Biochemist: The target is a DUF488 family protein from Nitrososphaerota: MIKTKRIYDPKEDSDGIRILITRKWPPGQKKDRFDEWIKDLSPEEDTLNKWEDSKRTEEDWKRYSVKFYPQMKESKAVDKIEELRQRSKKGETITLLCFCEKGEHCHRYIVKSLIEGSSTVIESD

The starting minibinder is: GEEEKEDSDEMIMDFFDIVVEFVEKGFDNEEVIKELLEIFKGFLDEEDYEDLVANAEWLIKWMKRKKKRG

Predicted structure:
């Protein structure tokens, strides 16, 4: 099962394996808040900076997405997506963590959809 | 290989644990952080070290802004 959550939300036993997929270290948090850190599933520096410096409109998210989806098709990201897919099929619960604000677009939802093979991105934890 | 990458990843995570602790205690000046970075430099390849430096600088700026909230 693949779940998504903000790292600042309460840690729960039902989260299973907690995997950080941000490029930057989550401010104010220590490593005991997650089990793994997979930066290959985070946006590249330029893509992240342009989004962070933007007004975060729908058009800005389109620009982000145009860069992020091809990045997730590169071999190092594909390998991680496939690894997590197989772990989930074997019965692991995996929670993908970021620190984006609630109600905002976030790559954690895209990565979940890619692992699950879904054509629909659901922007909800 | 993959085991060596995992060891490098653990060291990077240890670094950030230390940085977060220092910033929380008010030891976030440039010289303290440079000393920490120099200690970890020898255990990382150039690409990982450059990313570590950028990430550390970003994190400290972010946490300093949060400290202004009383």
């Amino acid at each position: 099962m693949i779940k998504t959550k903000r790292i600042y939300d309460p840690k729960e036993d039902s989260d299973g394996i907690r995997i950080l997929i941000t490029r930057k270290w989550p401010p104010g948090q220590k490593k005991d808040r997650f089990d793994e850190w997979i930066k290959d599933l985070s946006p590249e520096e330029d893509t992240l900076n342009k989004w962070e410096d933007s007004k975060r409109t729908e058009e800005d998210w389109k620009r982000y997405s145009v860069k992020f989806y091809p990045q997730m098709k590169e071999s190092k990201a594909v390998d991680k997506i496939e690894e997590l897919r197989q772990r989930s099929k074997k019965g692991e619960t995996i929670t993908l963590l970021c620190f984006c604000e609630k109600g905002e677009h976030c790559h954690r939802y895209i990565v979940k959809s890619l692992i699950e093979g879904s054509s629909t991105v659901i922007e909800s934890d | 290989g993959e085991e060596e990458k995992e060891d490098s990843d653990e060291m990077i995570m240890d670094f950030f644990d230390i940085v977060v602790e220092f910033v929380e205690k008010g030891f976030d000046n440039e010289e303290v952080i440079k000393e920490l970075l120099e200690i970890f430099k020898g255990f990382l390849d150039e690409e990982d070290y450059e990313d570590l430096v950028a990430n550390a600088e970003w994190l400290i700026k972010w946490m300093k802004r949060k400290k202004k909230r009383g």

Structural biologist: Every structure and effect we discuss is predicted, and none comes from a binding measurement.

Biochemist: What do F16I and N55D do to the binder?

Structural biologist: The mutant is predicted to bind far worse, with no reliable placement on the target. Phe16, in binder helix 1, lay against target Trp25 and Trp37. Asn55, in helix 3, hydrogen-bonded to the backbone of target Arg23 and Trp25. Isoleucine lacks the ring and aspartate the amide donor, so either could be responsible.

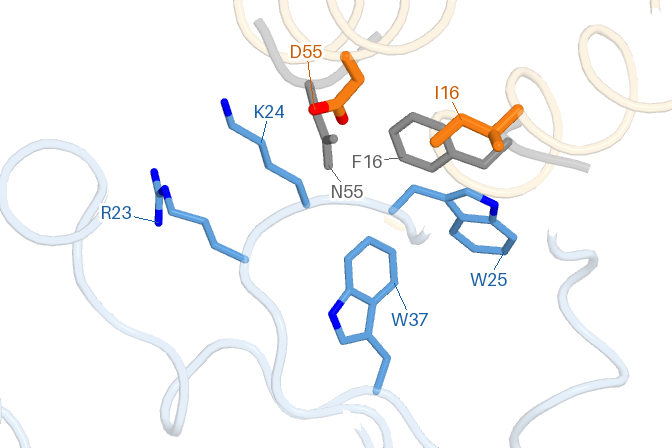
F16I and N55D near target Arg23, Lys24, Trp25 and Trp37, with old side chains gray, new ones orange and target residues blue. These views use one predicted model apiece and draw its polar contacts as dashes; some don't hold up in repeat predictions, and the text doesn't count them.

Biochemist: And D14A, D17I and E21T, all in helix 1?

Structural biologist: Predicted binding is far worse, and the pose is uncertain. Asp14 and Glu21 formed salt bridges with target Lys31 and Lys30 respectively, while Asp17 hydrogen-bonded to the Lys31 backbone. That lysine-bearing loop probably needs acidic partners.

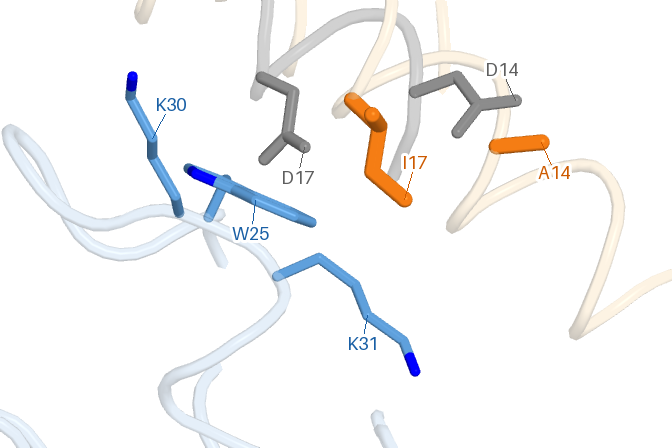
D14A and D17I near target Trp25, Lys30 and Lys31.

Biochemist: How about I12V, V20F and L59E?

Structural biologist: This one is expected to bind far worse. Val12 reaches target Trp25 and Trp37, and Phe20 keeps the valine's partners. Glu59 hydrogen-bonds to the target's Gly28 backbone but loses the leucine's contact with Trp25. A charge may suit that nonpolar patch poorly, though the edits can't be separated.

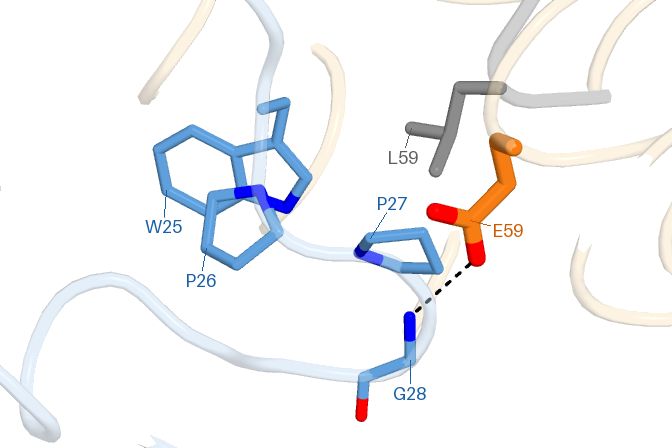
L59E beside target Trp25, Pro26, Pro27 and Gly28.

Biochemist: What about A54E, W58E and L59W in helix 3?

Structural biologist: They are predicted to make binding far worse. Trp58 rested against target Lys24, Pro27 and Phe99, whereas glutamate only grazes the first two. Glu54 pairs with Lys24 but approaches the target's like-charged Glu45, and Trp59 adds contact with Gly28. The pose shifts, so a neighboring tryptophan apparently doesn't compensate.

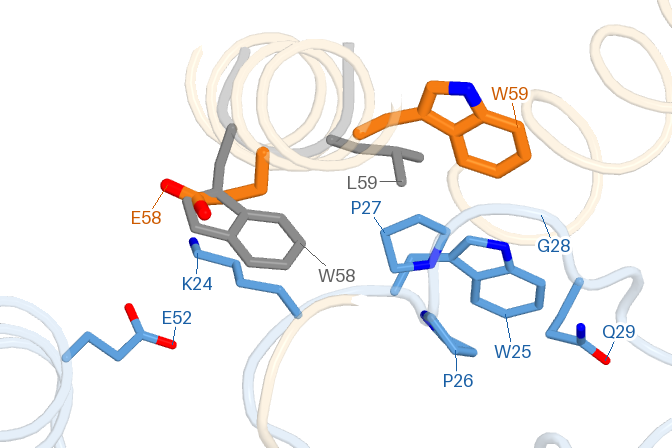
W58E and L59W near target Lys24, Trp25, Pro27 and Gly28.

Biochemist: Suppose we take F16K with W58L?

Structural biologist: The prediction is far worse binding, without a dependable pose. Lysine brings charge where Phe16 met the target's tryptophans, and leucine offers less surface than Trp58. Losing either ring could matter.

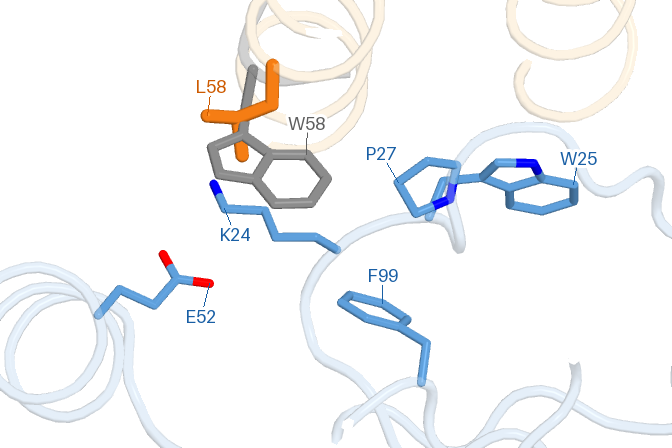
W58L laid onto the earlier design's pose, near target Lys24, Pro27 and Phe99.

Biochemist: What happens with M13Y and E21D?

Structural biologist: The mutant is predicted to bind better and becomes the best design so far. Like the methionine, Tyr13 lies against target Trp25, Lys31, Phe34 and Trp37, and the shorter Asp21 retains the salt bridge to Lys30. With partners unchanged, I can only infer that a ring fits this aromatic patch more snugly; either edit might contribute.

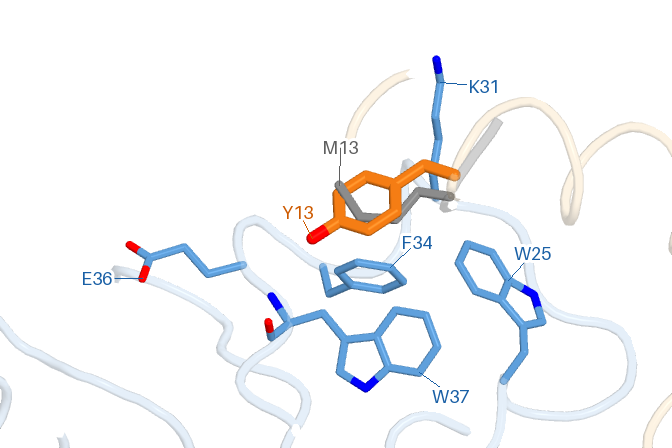
M13Y among target Trp25, Lys31, Phe34 and Trp37.

Biochemist: From there, what of Y13M and V20Y?

Structural biologist: Far worse binding is predicted. Met13 misses target Lys31, while Tyr20 reaches Pro27 and hydrogen-bonds to the Gly28 backbone. Binder Phe16, Asn55 and Leu59 each lose a contact. Bulk at 20 may unsettle the fit, but the return to methionine confounds that reading.

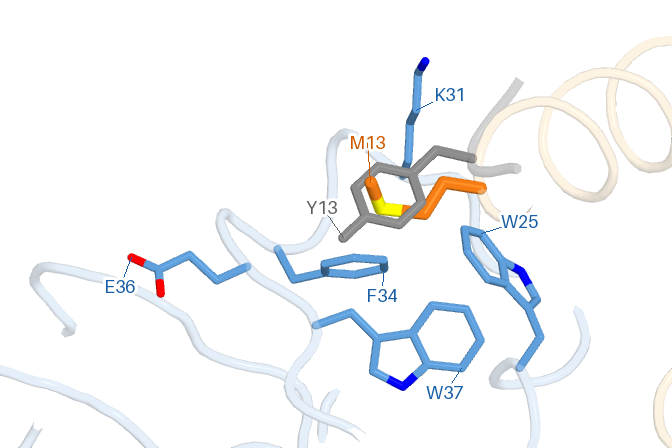
Y13M among target Trp25, Lys31, Phe34 and Trp37.

Biochemist: And K68A with R69N?

Structural biologist: Predicted binding is about the same, so neither is kept. These positions at the end of helix 3 make no lasting target contact before or after.

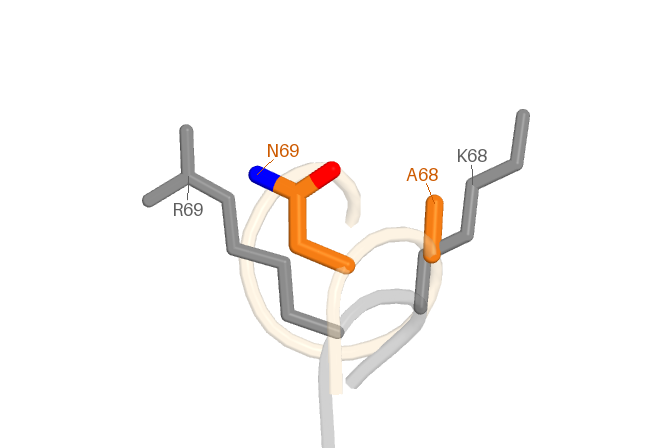
K68A and R69N, with no target residue close enough to draw.

Biochemist: How do I12E, Y13F and D21E fare?

Structural biologist: Together they are expected to bind far worse, with no trustworthy pose. Ile12 brushed target Trp37, so charge there may be unwelcome. Position 13 also loses its hydroxyl, and 21 regains the longer acid that originally paired with target Lys30. No edit is isolated.

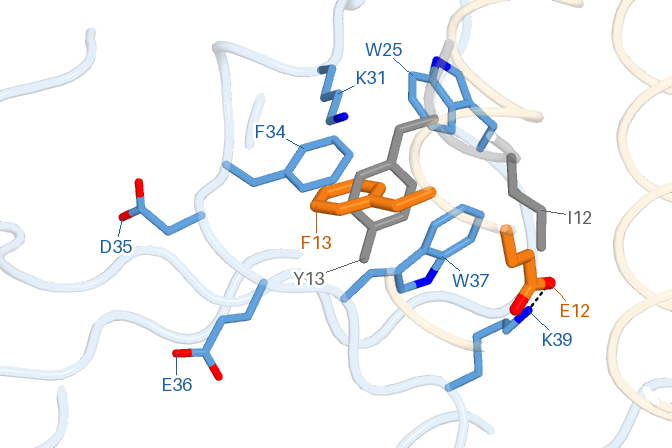
I12E and Y13F near target Trp25, Phe34, Trp37 and Lys39.

Biochemist: What about K41R and D51E?

Structural biologist: They leave predicted binding essentially unchanged and aren't carried forward. Position 41, in helix 2, has no steady target contact. In this comparison Asp51 pairs with target Lys39 and Glu51 also reaches Arg23, without evident benefit.

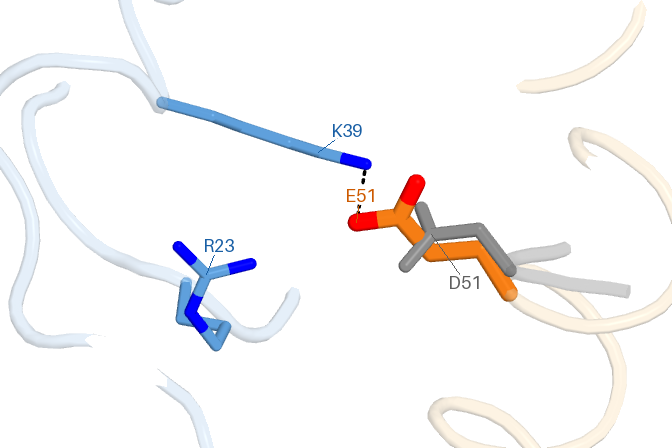
D51E beside target Arg23 and Lys39.

Biochemist: And D17Y, N55L and W58R?

Structural biologist: This mutant is predicted to bind far worse and can't be placed reliably. Asp17 and Asn55 both hydrogen-bonded to target backbone, which leucine's side chain cannot do and bulky tyrosine may not manage. Arginine also brings positive charge to where Trp58 met target Lys24. Any of these could hurt.

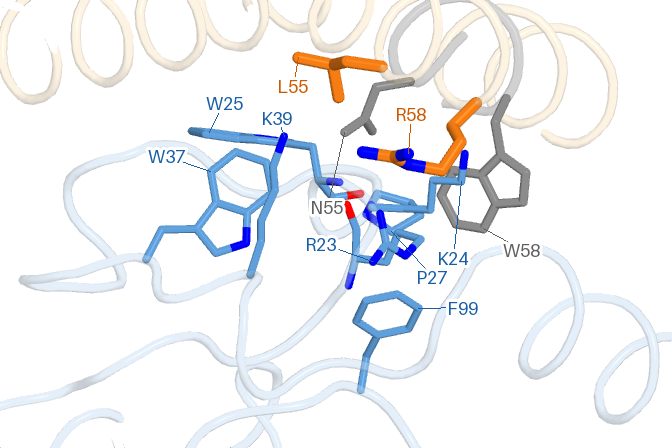
N55L and W58R laid onto the earlier design's pose, near target Arg23, Lys24, Trp25 and Pro27.

Biochemist: What comes of E24Q and A54E?

Structural biologist: Little change in binding is predicted, so the best design so far stands. Binder position 24 loses a glancing contact with target Gly28, and Glu54 sits near the like-charged target Glu45. Binder Arg65 gains a salt bridge to target Asp53, perhaps offsetting contacts lost by binder Phe16, Asn55 and Leu59.

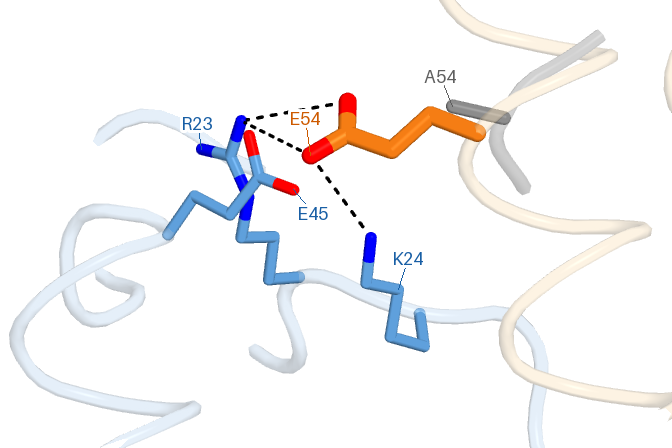
A54E near target Arg23, Lys24 and Glu45.

Biochemist: How about I18D, A54S and K66M?

Structural biologist: Binding is predicted to be better, making this the best design so far. Ala54 only skimmed target Lys24, but Ser54 hydrogen-bonds to both Lys24 and Glu45. A small, neutral hydroxyl suits a spot between opposite charges. Met66 brushes target Pro27 and Asp18 has no steady contact, so serine is the likeliest contributor, though it isn't isolated.

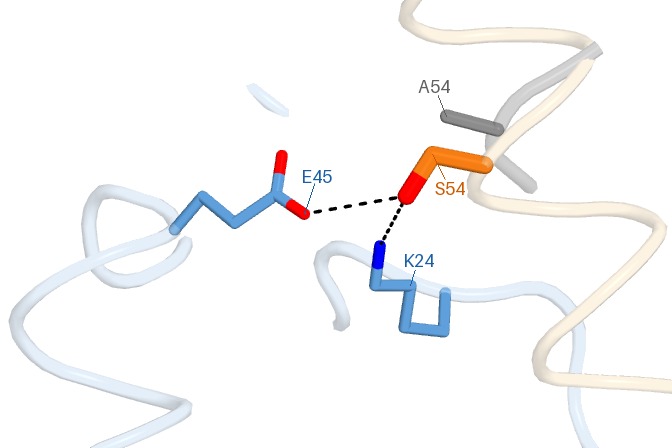
A54S beside target Lys24 and Glu45.

Biochemist: Building on that, what do N55R and W58Y do?

Structural biologist: They give far worse predicted binding and an uncertain pose. Arginine is probably too long for Asn55's backbone hydrogen bonds, and it brings positive charge near target Arg23 and Lys24. Tyrosine may cover less of target Pro27 and Phe99 than tryptophan did.

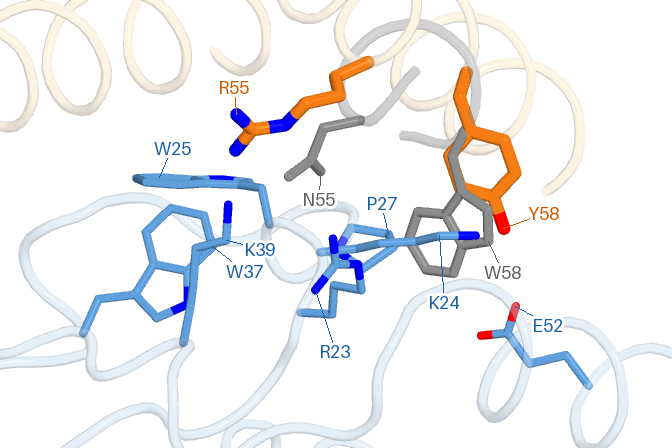
N55R and W58Y near target Arg23, Lys24, Trp25 and Pro27.

Biochemist: And D51E paired with K68A?

Structural biologist: The mutant is predicted to bind about as well, and isn't kept. Glu51 retains the salt bridge to target Arg23, loses the one to Lys39 and avoids the like-charged Glu45, which may balance out. Ala68 makes no lasting contact.

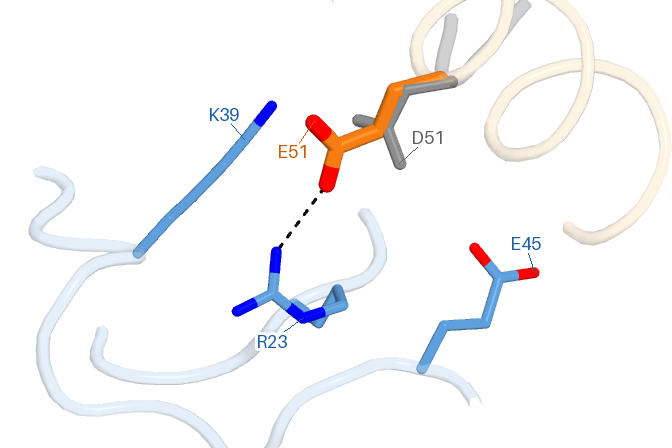
D51E near target Arg23, Lys39 and Glu45.

Biochemist: What if D51E comes with D45S?

Structural biologist: Predicted binding hardly moves, so both are left behind. Binder position 45 is in a loop without steady target contact. Glu51 again pairs only with target Arg23, and binder Glu10 picks up a salt bridge to target Lys31. Either acid seems acceptable at 51.

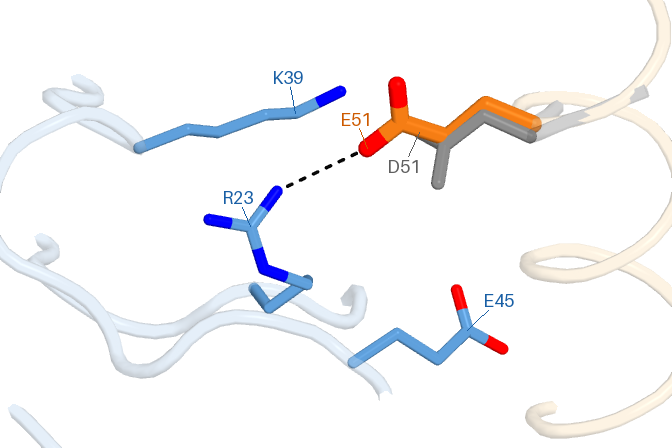
D51E with target Arg23, Lys39 and Glu45.

Biochemist: How do F22A, D45S and G70Q turn out?

Structural biologist: They are predicted to bind worse. None of these positions steadily touches the target, so direct contacts don't explain it. Phe22 may support the binder's fold: elsewhere, binder Phe16 loses target Trp37 and Asp51 loses Arg23, although Val20 and Trp58 gain contacts.

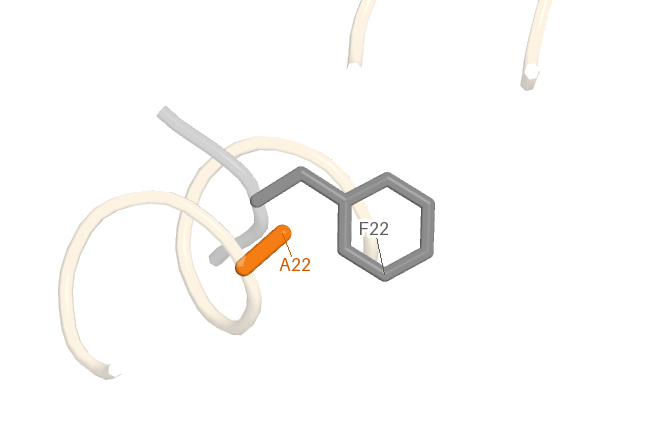
F22A, with no target residue close enough to draw.

Biochemist: And S54H with W58M?

Structural biologist: The expectation is far worse binding. His54 keeps the hydrogen bond to target Glu45 but not to Lys24. Met58 only grazes Lys24 and gives up Pro27 and Phe99, suggesting that a flexible chain can't replace the broad ring.

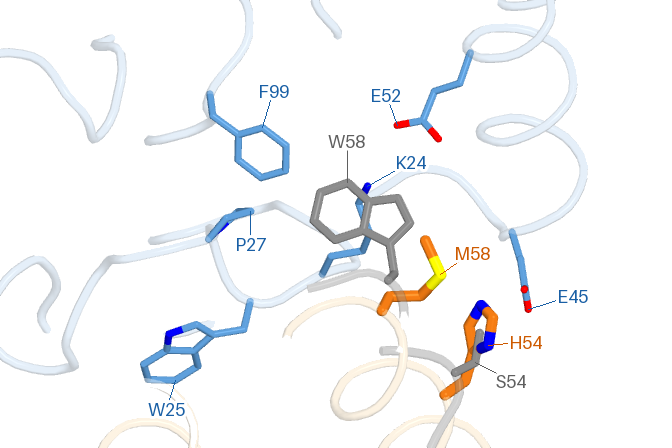
S54H and W58M near target Lys24, Pro27, Glu45 and Phe99.

Biochemist: Which design is best overall?

Structural biologist: The one carrying M13Y, I18D, E21D, A54S and K66M. It is predicted to bind far better than the start, with a confidently modelled interface. Its sequence is: GEEEKEDSDEMIYDFFDDVVDFVEKGFDNEEVIKELLEIFKGFLDEEDYEDLVSNAEWLIKWMKRMKKRG

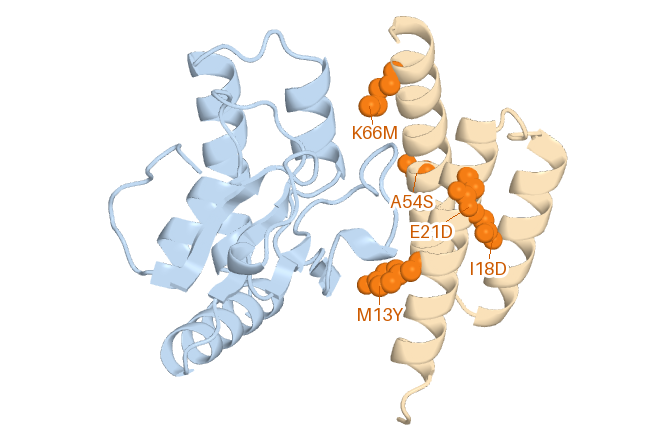
The final complex, with the target pale blue, the binder pale orange and side chains that differ from the start as orange spheres.

Biochemist: So what does this target want from a binder?

Structural biologist: On helix 1, the predictions favor aromatic Tyr13 and Phe16 against the target patch around Trp25 and Trp37. They favor aspartates at 14, 17 and 21 along target Lys30 and Lys31, and a compact Val20 beside Gly28.

On helix 3, they favor an acid at 51 near target Arg23 and Lys39, a small hydroxyl at 54 between Lys24 and Glu45, and Asn55 for hydrogen bonds to the target's backbone. Binder Trp58, Leu59, Trp62 and Met63 supply nonpolar cover around target Pro27.

The predictions disfavor replacing binder Phe16, Asn55 or Trp58, stripping the helix 1 acids, putting a ring at 20, or adding charge at 12 or 59. Those edits always came in combination, so the individual lessons remain inferences.